The target is the TrpR-like protein YerC/YecD from Bacillota, possibly a single domain of it.

Target sequence: MKKELHHSGSEAFYETVLKLKDADECRHFFEDICSAHELRTIEQRFQLLYLLTCGNSYSEIEAETGASSATISRASRQLNNSHCGIAGIIARSAK

Starting nanobody, numbered sequentially rather than by an antibody scheme: QVQLQESGGGLVQPGGSLRLSCAASGTTRPLAQLGWYRQAPGKERELVASIILNGVANYAESVEGRFTISRDNVKNTLYLQMNSLKPEDTAMYYCRDEFYGSWGQGTQVTVSS

The predicted pose of the binder on its target:
């Protein structure tokens, strides 16, 4: 039998995230559990995926974010993975 | 940084048309996703339509078929063509940059006989 889940606390973490009521509460939650550096990294990765989903070019994304073309290319590959659902989630939040 | 300014509102009779504009300044690059929202007195602000950089648009059911969102990426300007206007379309209309959450000041649309 495998020991505990590979990511101990993963179920509680995701269930707790689903309890967050608005963006302000969500920001404070992630500020409480992340270092400032960790949070900036997650936010930048999200921004890359967001801009790619909206059809921005690599040069536009480089100018906006400061990310390298290699970093943007990796985000693009992730976005095109058949199991990646983030484009659908981003489309929902467009409302 | 990015500043949004709506225009084109006014008083119009039921069945009439208006075209709203939203000029974006403070950037030379096209914005990734833009939206129109409206707020009638005593009601919550609601999404009317949104459009991403590649031109894919999404509409609230209440306006589909009557309103058309579009954008000019060279001018960095968002438009809302409103046809077949009804009294229930009366509201303050706002332009929004959907990624950064920035709002314009709003433009009033009043549909009455």
């Amino acid at each position: 039998m495998k020991k505990e889940l590979h990511h101990s606390g993963s179920e509680a973490f995701y269930e707790t995230v689903l309890k967050l009521k608005d963006a302000d509460e969500c920001r404070h939650f992630f500020e409480d559990i992340c270092s400032a550096h960790e949070l900036r990294t997650i936010e930048q990765r999200f921004q890359l995926l967001y801009l790619l989903t909206c059809g921005n070019s690599y040069s536009e994304i480089e100018a906006e974010t400061g990310a390298s073309s290699a970093t943007i290319s990796r985000a693009s590959r992730q976005l095109n993975n058949s199991h990646c659902g983030i484009a659908g989630i981003i489309a929902r939040s467009a409302k | 940084q990015v500043q949004l300014q709506e225009s084109g509102g006014g008083l119009v009779q039921p069945g009439g048309s208006l075209r709203l504009s939203c000029a974006a300044s403070g950037t030379t690059r096209p914005l990734a996703q833009l939206g129109w929202y409206r707020q009638a007195p005593g009601k919550e602000r609601e999404l009317v339509a949104s459009i991403i950089l590649n031109g894919v648009a999404n509409y609230a059911e209440s306006v589909e078929g009557r309103f058309t969102i579009s954008r000019d990426n060279v001018k960095n300007t968002l438009y809302l063509q409103m046809n077949s206007l009804k009294p229930e379309d009366t509201a303050m209309y706002y332009c929004r940059d959907e990624f950064y959450g920035s709002w314009g000041q709003g433009t009033q649309v009043t549909v009455s006989s």

All structures and binding effects described here are computed predictions, not laboratory measurements.

The binder's Ala32 rests against target Cys54, and its Gln33 hydrogen-bonds to target Tyr50. Is binding tighter or looser after A32P and Q33H, both in CDR1?

Much tighter, by prediction, and this candidate becomes the baseline. Pro32 touches target Leu51, Cys54 and Asn56, while His33 keeps the hydrogen bond and lies against target Tyr50 and Ile90. The binder's framework gains contacts with target Ser93 and Ala94, though its Tyr100 loses a hydrogen bond to target Gln47. The rings may fill the surface better, and proline may stiffen the loop, but neither mutation can be credited alone.

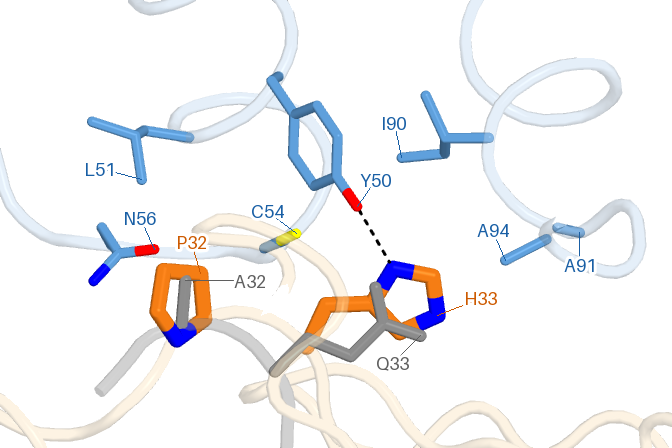
A32P and Q33H near target Tyr50, Leu51, Cys54 and Ile90, with old side chains gray, new ones orange and target residues blue. Here and below, any dashes link polar atoms that lie close in one sampled model; some don't hold up in repeat predictions, and the text doesn't count them.

Ser50, in the binder's CDR2, only grazes target Ala91. Does S50W disrupt association with the target?

Yes, the predicted association is weaker. Trp50 leans on Ala91, but the binder's His33 loses target Ile90, suggesting that the bulky ring unsettles its neighbours.

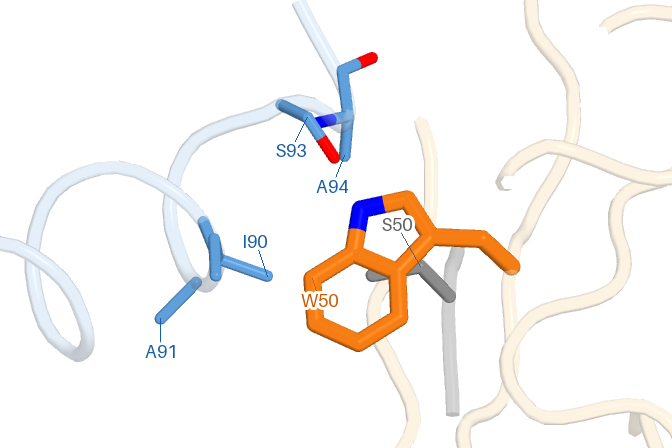
S50W beside target Ile90, Ala91, Ser93 and Ala94.

The binder's Phe99, in CDR3, nestles among target Gln47, Tyr50, Leu51 and Glu64. State whether F99V is favourable or unfavourable for binding.

Strongly unfavourable in the prediction, which finds no reliable bound arrangement. Valine is hydrophobic too, but probably too short to cover what the aromatic ring covers.

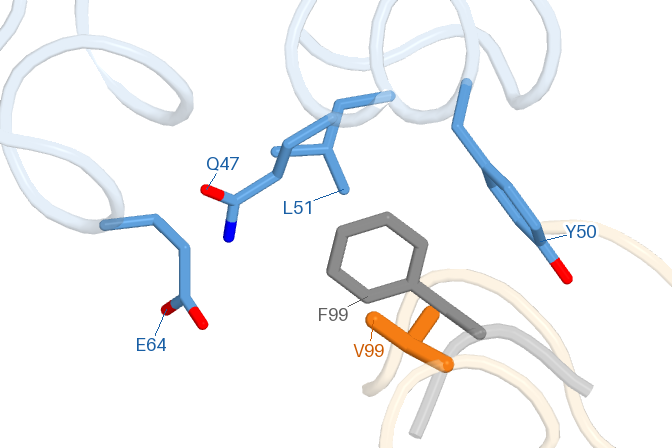
F99V with target Gln47, Tyr50, Leu51 and Glu64.

The binder's Pro32 sits against target Leu51, Cys54 and Asn56. How would you describe the impact of P32I on binding?

Very negative, most likely, as no convincing complex is predicted. Branched isoleucine may crowd a spot that accommodates alanine and proline, and it lacks proline's backbone constraint.

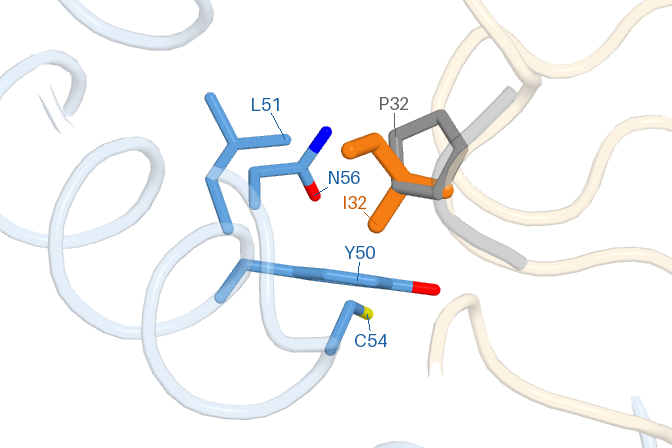
P32I overlaid on the earlier design's pose, near target Tyr50, Leu51, Cys54 and Asn56.

In CDR2, the binder's Leu53 forms a backbone-to-backbone hydrogen bond with target Cys54 and touches target Asn56. How would L53A change the interaction?

It is predicted to weaken it. Ala53 only skims those residues. Although the hydrogen bond uses backbone atoms, leucine's side chain may hold the loop in position to form it.

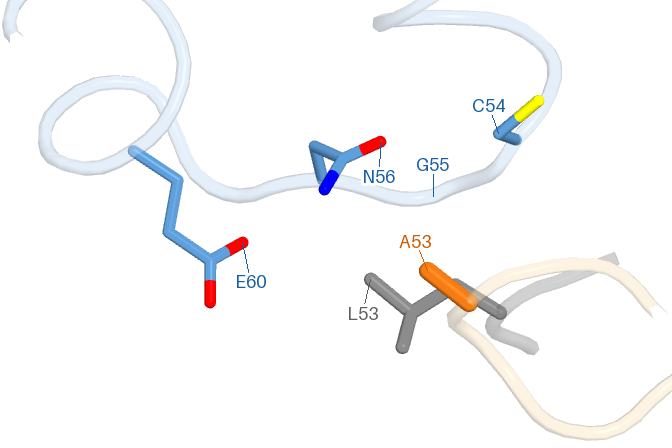
L53A beside target Cys54, Gly55 and Asn56.

The binder's Leu53 meets target Cys54 and Asn56, and its CDR3 Tyr100 hydrogen-bonds to target Glu64. Could you check whether L53G with Y100F gives the target a stronger partner than the baseline?

No, a far weaker one by prediction, with no dependable placement. Glycine removes a side chain and loosens the loop, while phenylalanine lacks the hydroxyl that can bond to glutamate. Either could contribute.

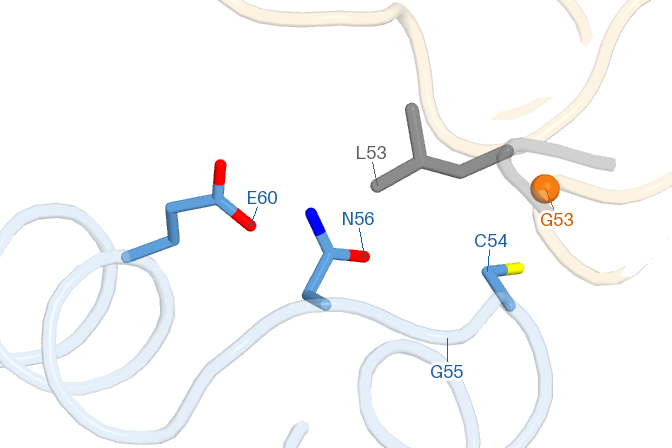
L53G near target Cys54, Gly55 and Asn56.

The binder's Pro32 is again tucked against target Leu51, Cys54 and Asn56. Tighter or looser binding after P32Y?

Much looser, the prediction says, and it cannot place the binder with confidence. As with isoleucine, excess bulk or lost loop rigidity is a plausible cause.

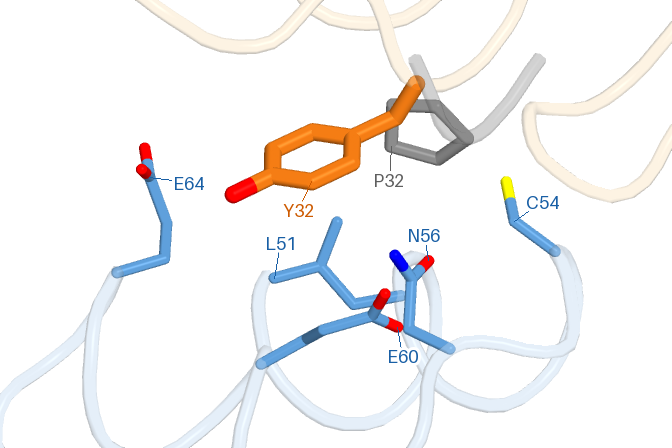
P32Y with target Leu51, Cys54, Asn56, Glu60 and Glu64.

The binder's Asn58, in CDR2, hydrogen-bonds to the backbone of target Ala91, and its Tyr100 bonds to and rests on target Glu64. Do N58Q and Y100W together disrupt association?

Yes, the modelled association suffers. Gln58 touches Ala91 without the hydrogen bond, whereas Trp100 keeps both interactions with Glu64. The longer glutamine may misplace its amide, though the two mutations cannot be separated.

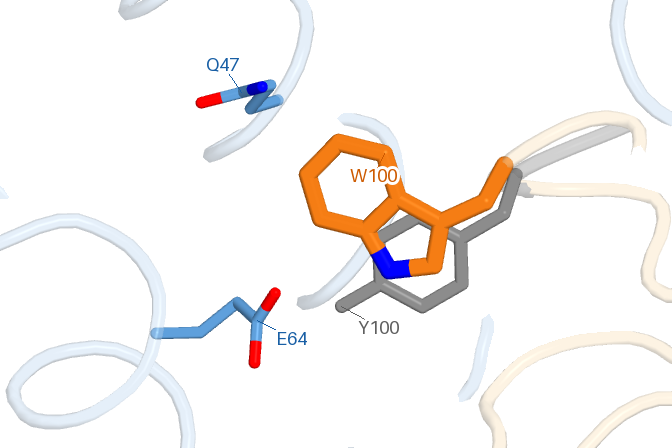
Y100W beside target Gln47 and Glu64.

Arg29, in the binder's CDR1, touches target Ala63 and forms a salt bridge with target Glu64. State whether R29K is favourable or unfavourable.

Neither; the prediction looks neutral, and the baseline stays. Lys29 makes no lasting target contact, so that salt bridge seems dispensable here, perhaps because a nearby positive charge suffices.

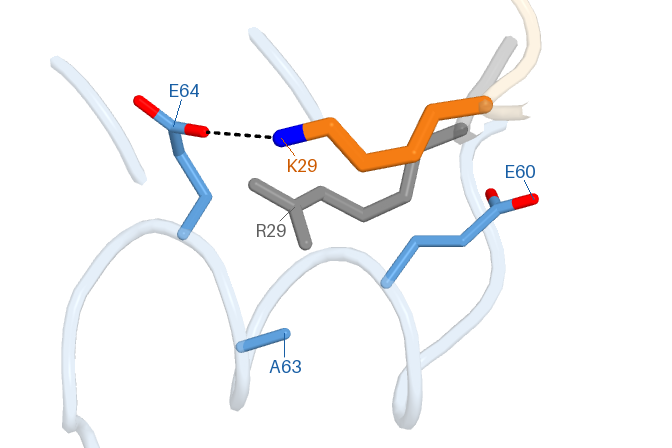
R29K near target Glu60, Ala63 and Glu64.

The binder's Pro32 and Phe99 both touch target Leu51, with the proline also reaching target Cys54 and the phenylalanine target Tyr50. What impact do P32Q and F99S together have on binding?

A strongly negative one, most likely: no credible complex emerges from the prediction. Both replace nonpolar rings with polar groups, probably a poor match for this largely hydrophobic patch, and their separate effects are unknown.

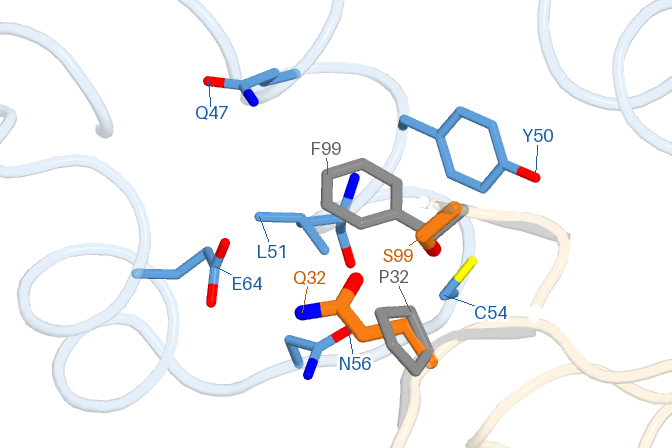
P32Q and F99S overlaid on the earlier design's pose, near target Tyr50, Leu51 and Cys54.

Ile52, in the binder's CDR2, lies against target Cys54. How would I52Q change the interaction?

Going by the prediction, it would hardly change it, and the mutation is not kept. Gln52 still touches Cys54, and the binder's Asn54 gains a hydrogen bond to target Thr53's backbone. Contacts with target Tyr50, Glu64 and Ala94 are lost elsewhere, so gains and losses may cancel.

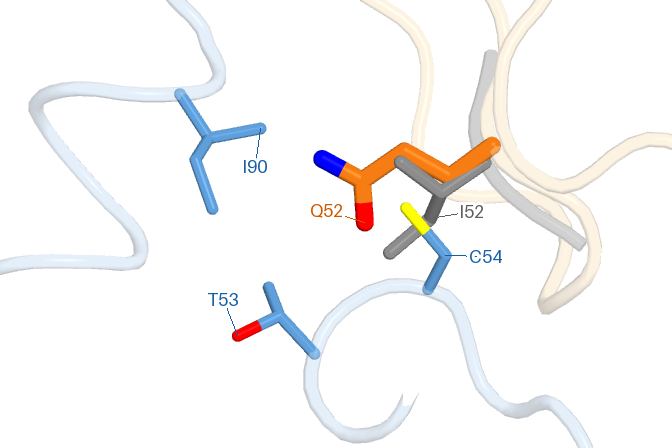
I52Q with target Thr53, Cys54 and Ile90.

The binder's Glu98, in CDR3, hydrogen-bonds through its backbone to target Tyr50. Can you check whether E98F gives the target a stronger partner?

No, the predicted partner is weaker. Phe98 only brushes Tyr50, and the binder's Tyr37 loses some contact with target Ala94. The ring may shift the loop, but neutral I52Q loses the same contacts, so they don't fully explain this result.

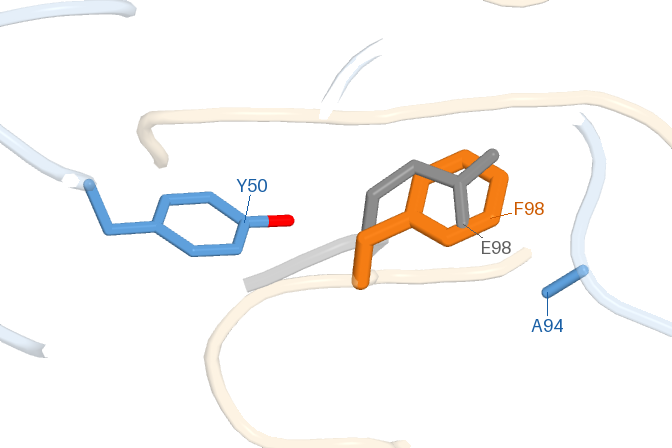
E98F near target Tyr50 and Ala94.

The binder's Ile52 has target Cys54 as its contact. Tighter or looser binding after I52F?

Tighter, as predicted for this candidate, which becomes the baseline. Phe52 spreads across target Thr53, Cys54, Ala87 and Ile90, and the binder's Asn54 gains a hydrogen bond to Thr53's backbone. Since I52Q gains that bond without benefit, the ring's broader hydrophobic coverage is the likelier reason.

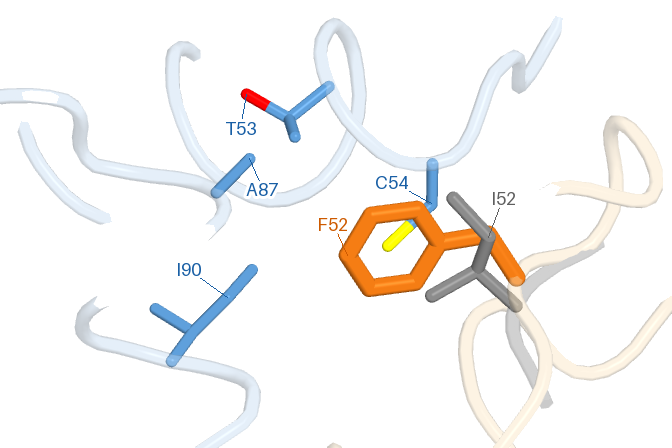
I52F with target Thr53, Cys54, Ala87 and Ile90.

The binder's Pro30, in CDR1, touches target Glu60, and its Tyr100 hydrogen-bonds to target Glu64. Do P30R and Y100K together disrupt association?

No, association is predicted to improve, and both mutations join the baseline. Arg30 forms a salt bridge with Glu60 and a backbone hydrogen bond to target Asn56, while Lys100 forms a salt bridge with Glu64. Positive charge appears to suit this acidic stretch, though each mutation's share is unknown.

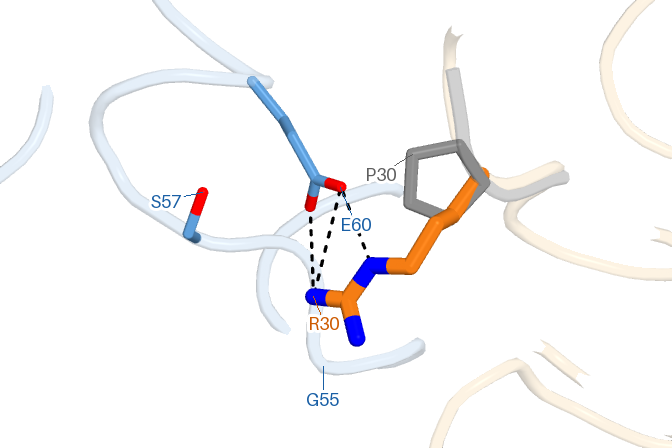
P30R beside target Gly55, Ser57 and Glu60.

The binder's Arg29 now hydrogen-bonds to target Ala63's backbone and pairs with target Glu64, while its His33 bonds to target Tyr50 and touches Ile90. State whether R29Y with H33L is favourable or unfavourable.

Highly unfavourable by prediction, leaving the binder's position uncertain. Tyrosine removes a positive charge, and leucine cannot make histidine's hydrogen bond. The earlier tolerance of R29K casts some suspicion on H33L, but lysine keeps the charge, so either may matter.

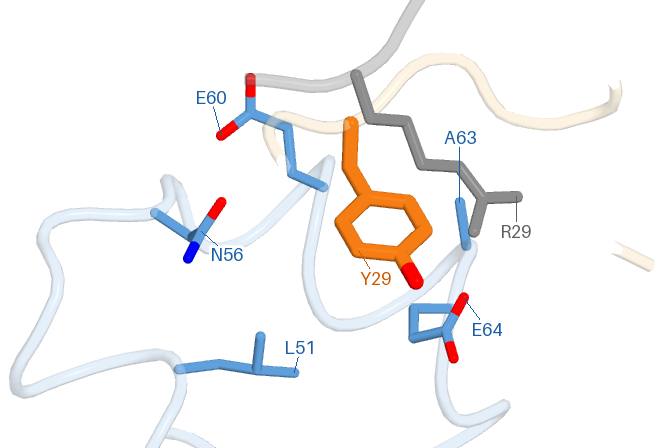
R29Y near target Glu60, Ala63 and Glu64.

The binder's Arg30 pairs with target Glu60, and its Phe99 contacts target Gln47, Tyr50, Leu51 and Glu64. How would you describe the impact of R30L with F99N?

Severely negative, most likely, with no trustworthy complex predicted. Leucine cannot form the salt bridge, and asparagine is small and polar. Given the result for F99V, losing the ring might be enough, but this pair does not isolate it.

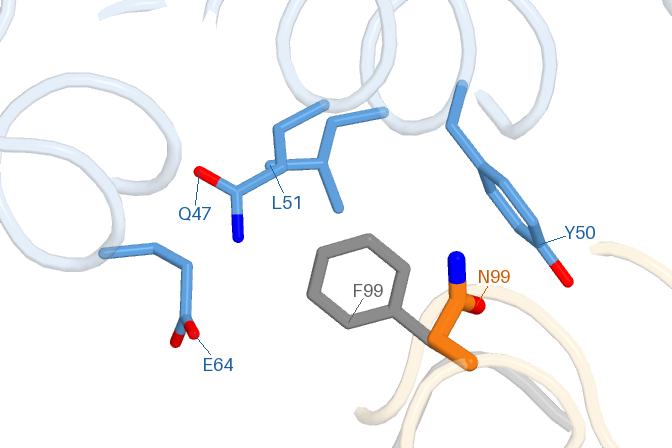
F99N overlaid on the earlier design's pose, with target Gln47, Tyr50, Leu51 and Glu64.

The binder's Leu53 and Glu98 hydrogen-bond through their backbones to target Cys54 and Tyr50, respectively. How would L53P with E98A change the interaction?

It is expected to weaken it greatly, as no well-defined binding mode appears. Proline lacks a backbone NH and may distort CDR2, while alanine might alter the shape of CDR3. Either or both could be responsible.

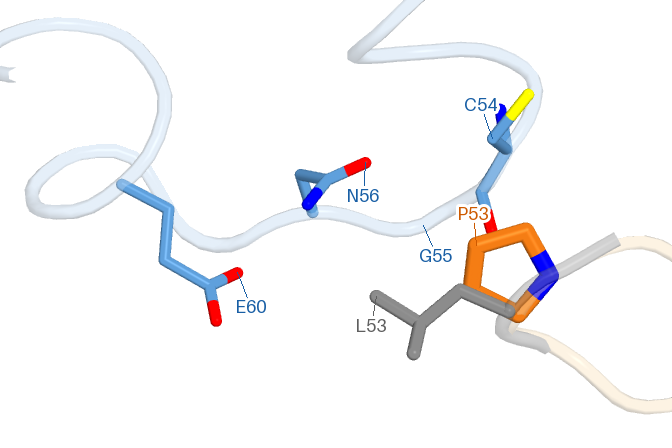
L53P overlaid on the earlier design's pose, near target Cys54, Gly55 and Asn56.

The best design overall carries P30R, A32P, Q33H, I52F and Y100K. It is predicted to bind far better than the starting nanobody, through a confidently modelled interface.

Its sequence: QVQLQESGGGLVQPGGSLRLSCAASGTTRRLPHLGWYRQAPGKERELVASIFLNGVANYAESVEGRFTISRDNVKNTLYLQMNSLKPEDTAMYYCRDEFKGSWGQGTQVTVSS

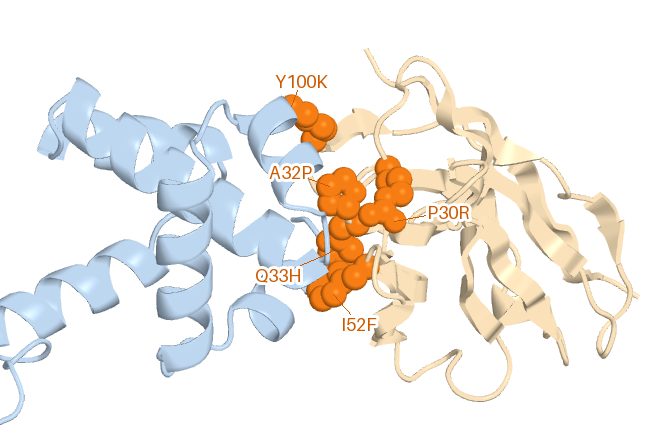
The whole final complex, with the target pale blue, the binder pale orange and side chains that differ from the start as orange spheres.

The predictions favour a binder that covers the target's Tyr50, Leu51, Cys54 and Ile90 with well-fitted rings: compact proline at binder position 32, hydrogen-bonding histidine at 33, and phenylalanine at 52 and 99. They also favour keeping the binder's Leu53 and Glu98, whose backbones bond to target Cys54 and Tyr50, and probably Asn58, which bonds to target Ala91. Opposite target Glu60 and Glu64, they favour positive side chains at binder positions 30 and 100, tested as a pair, while position 29 tolerates arginine or lysine.

They argue against larger side chains at binder position 32, tryptophan at 50, phenylalanine at 98, and shortening 53 or 99. Added bulk seems to help only where the target offers room and a matching surface, as it does for the binder's Phe52.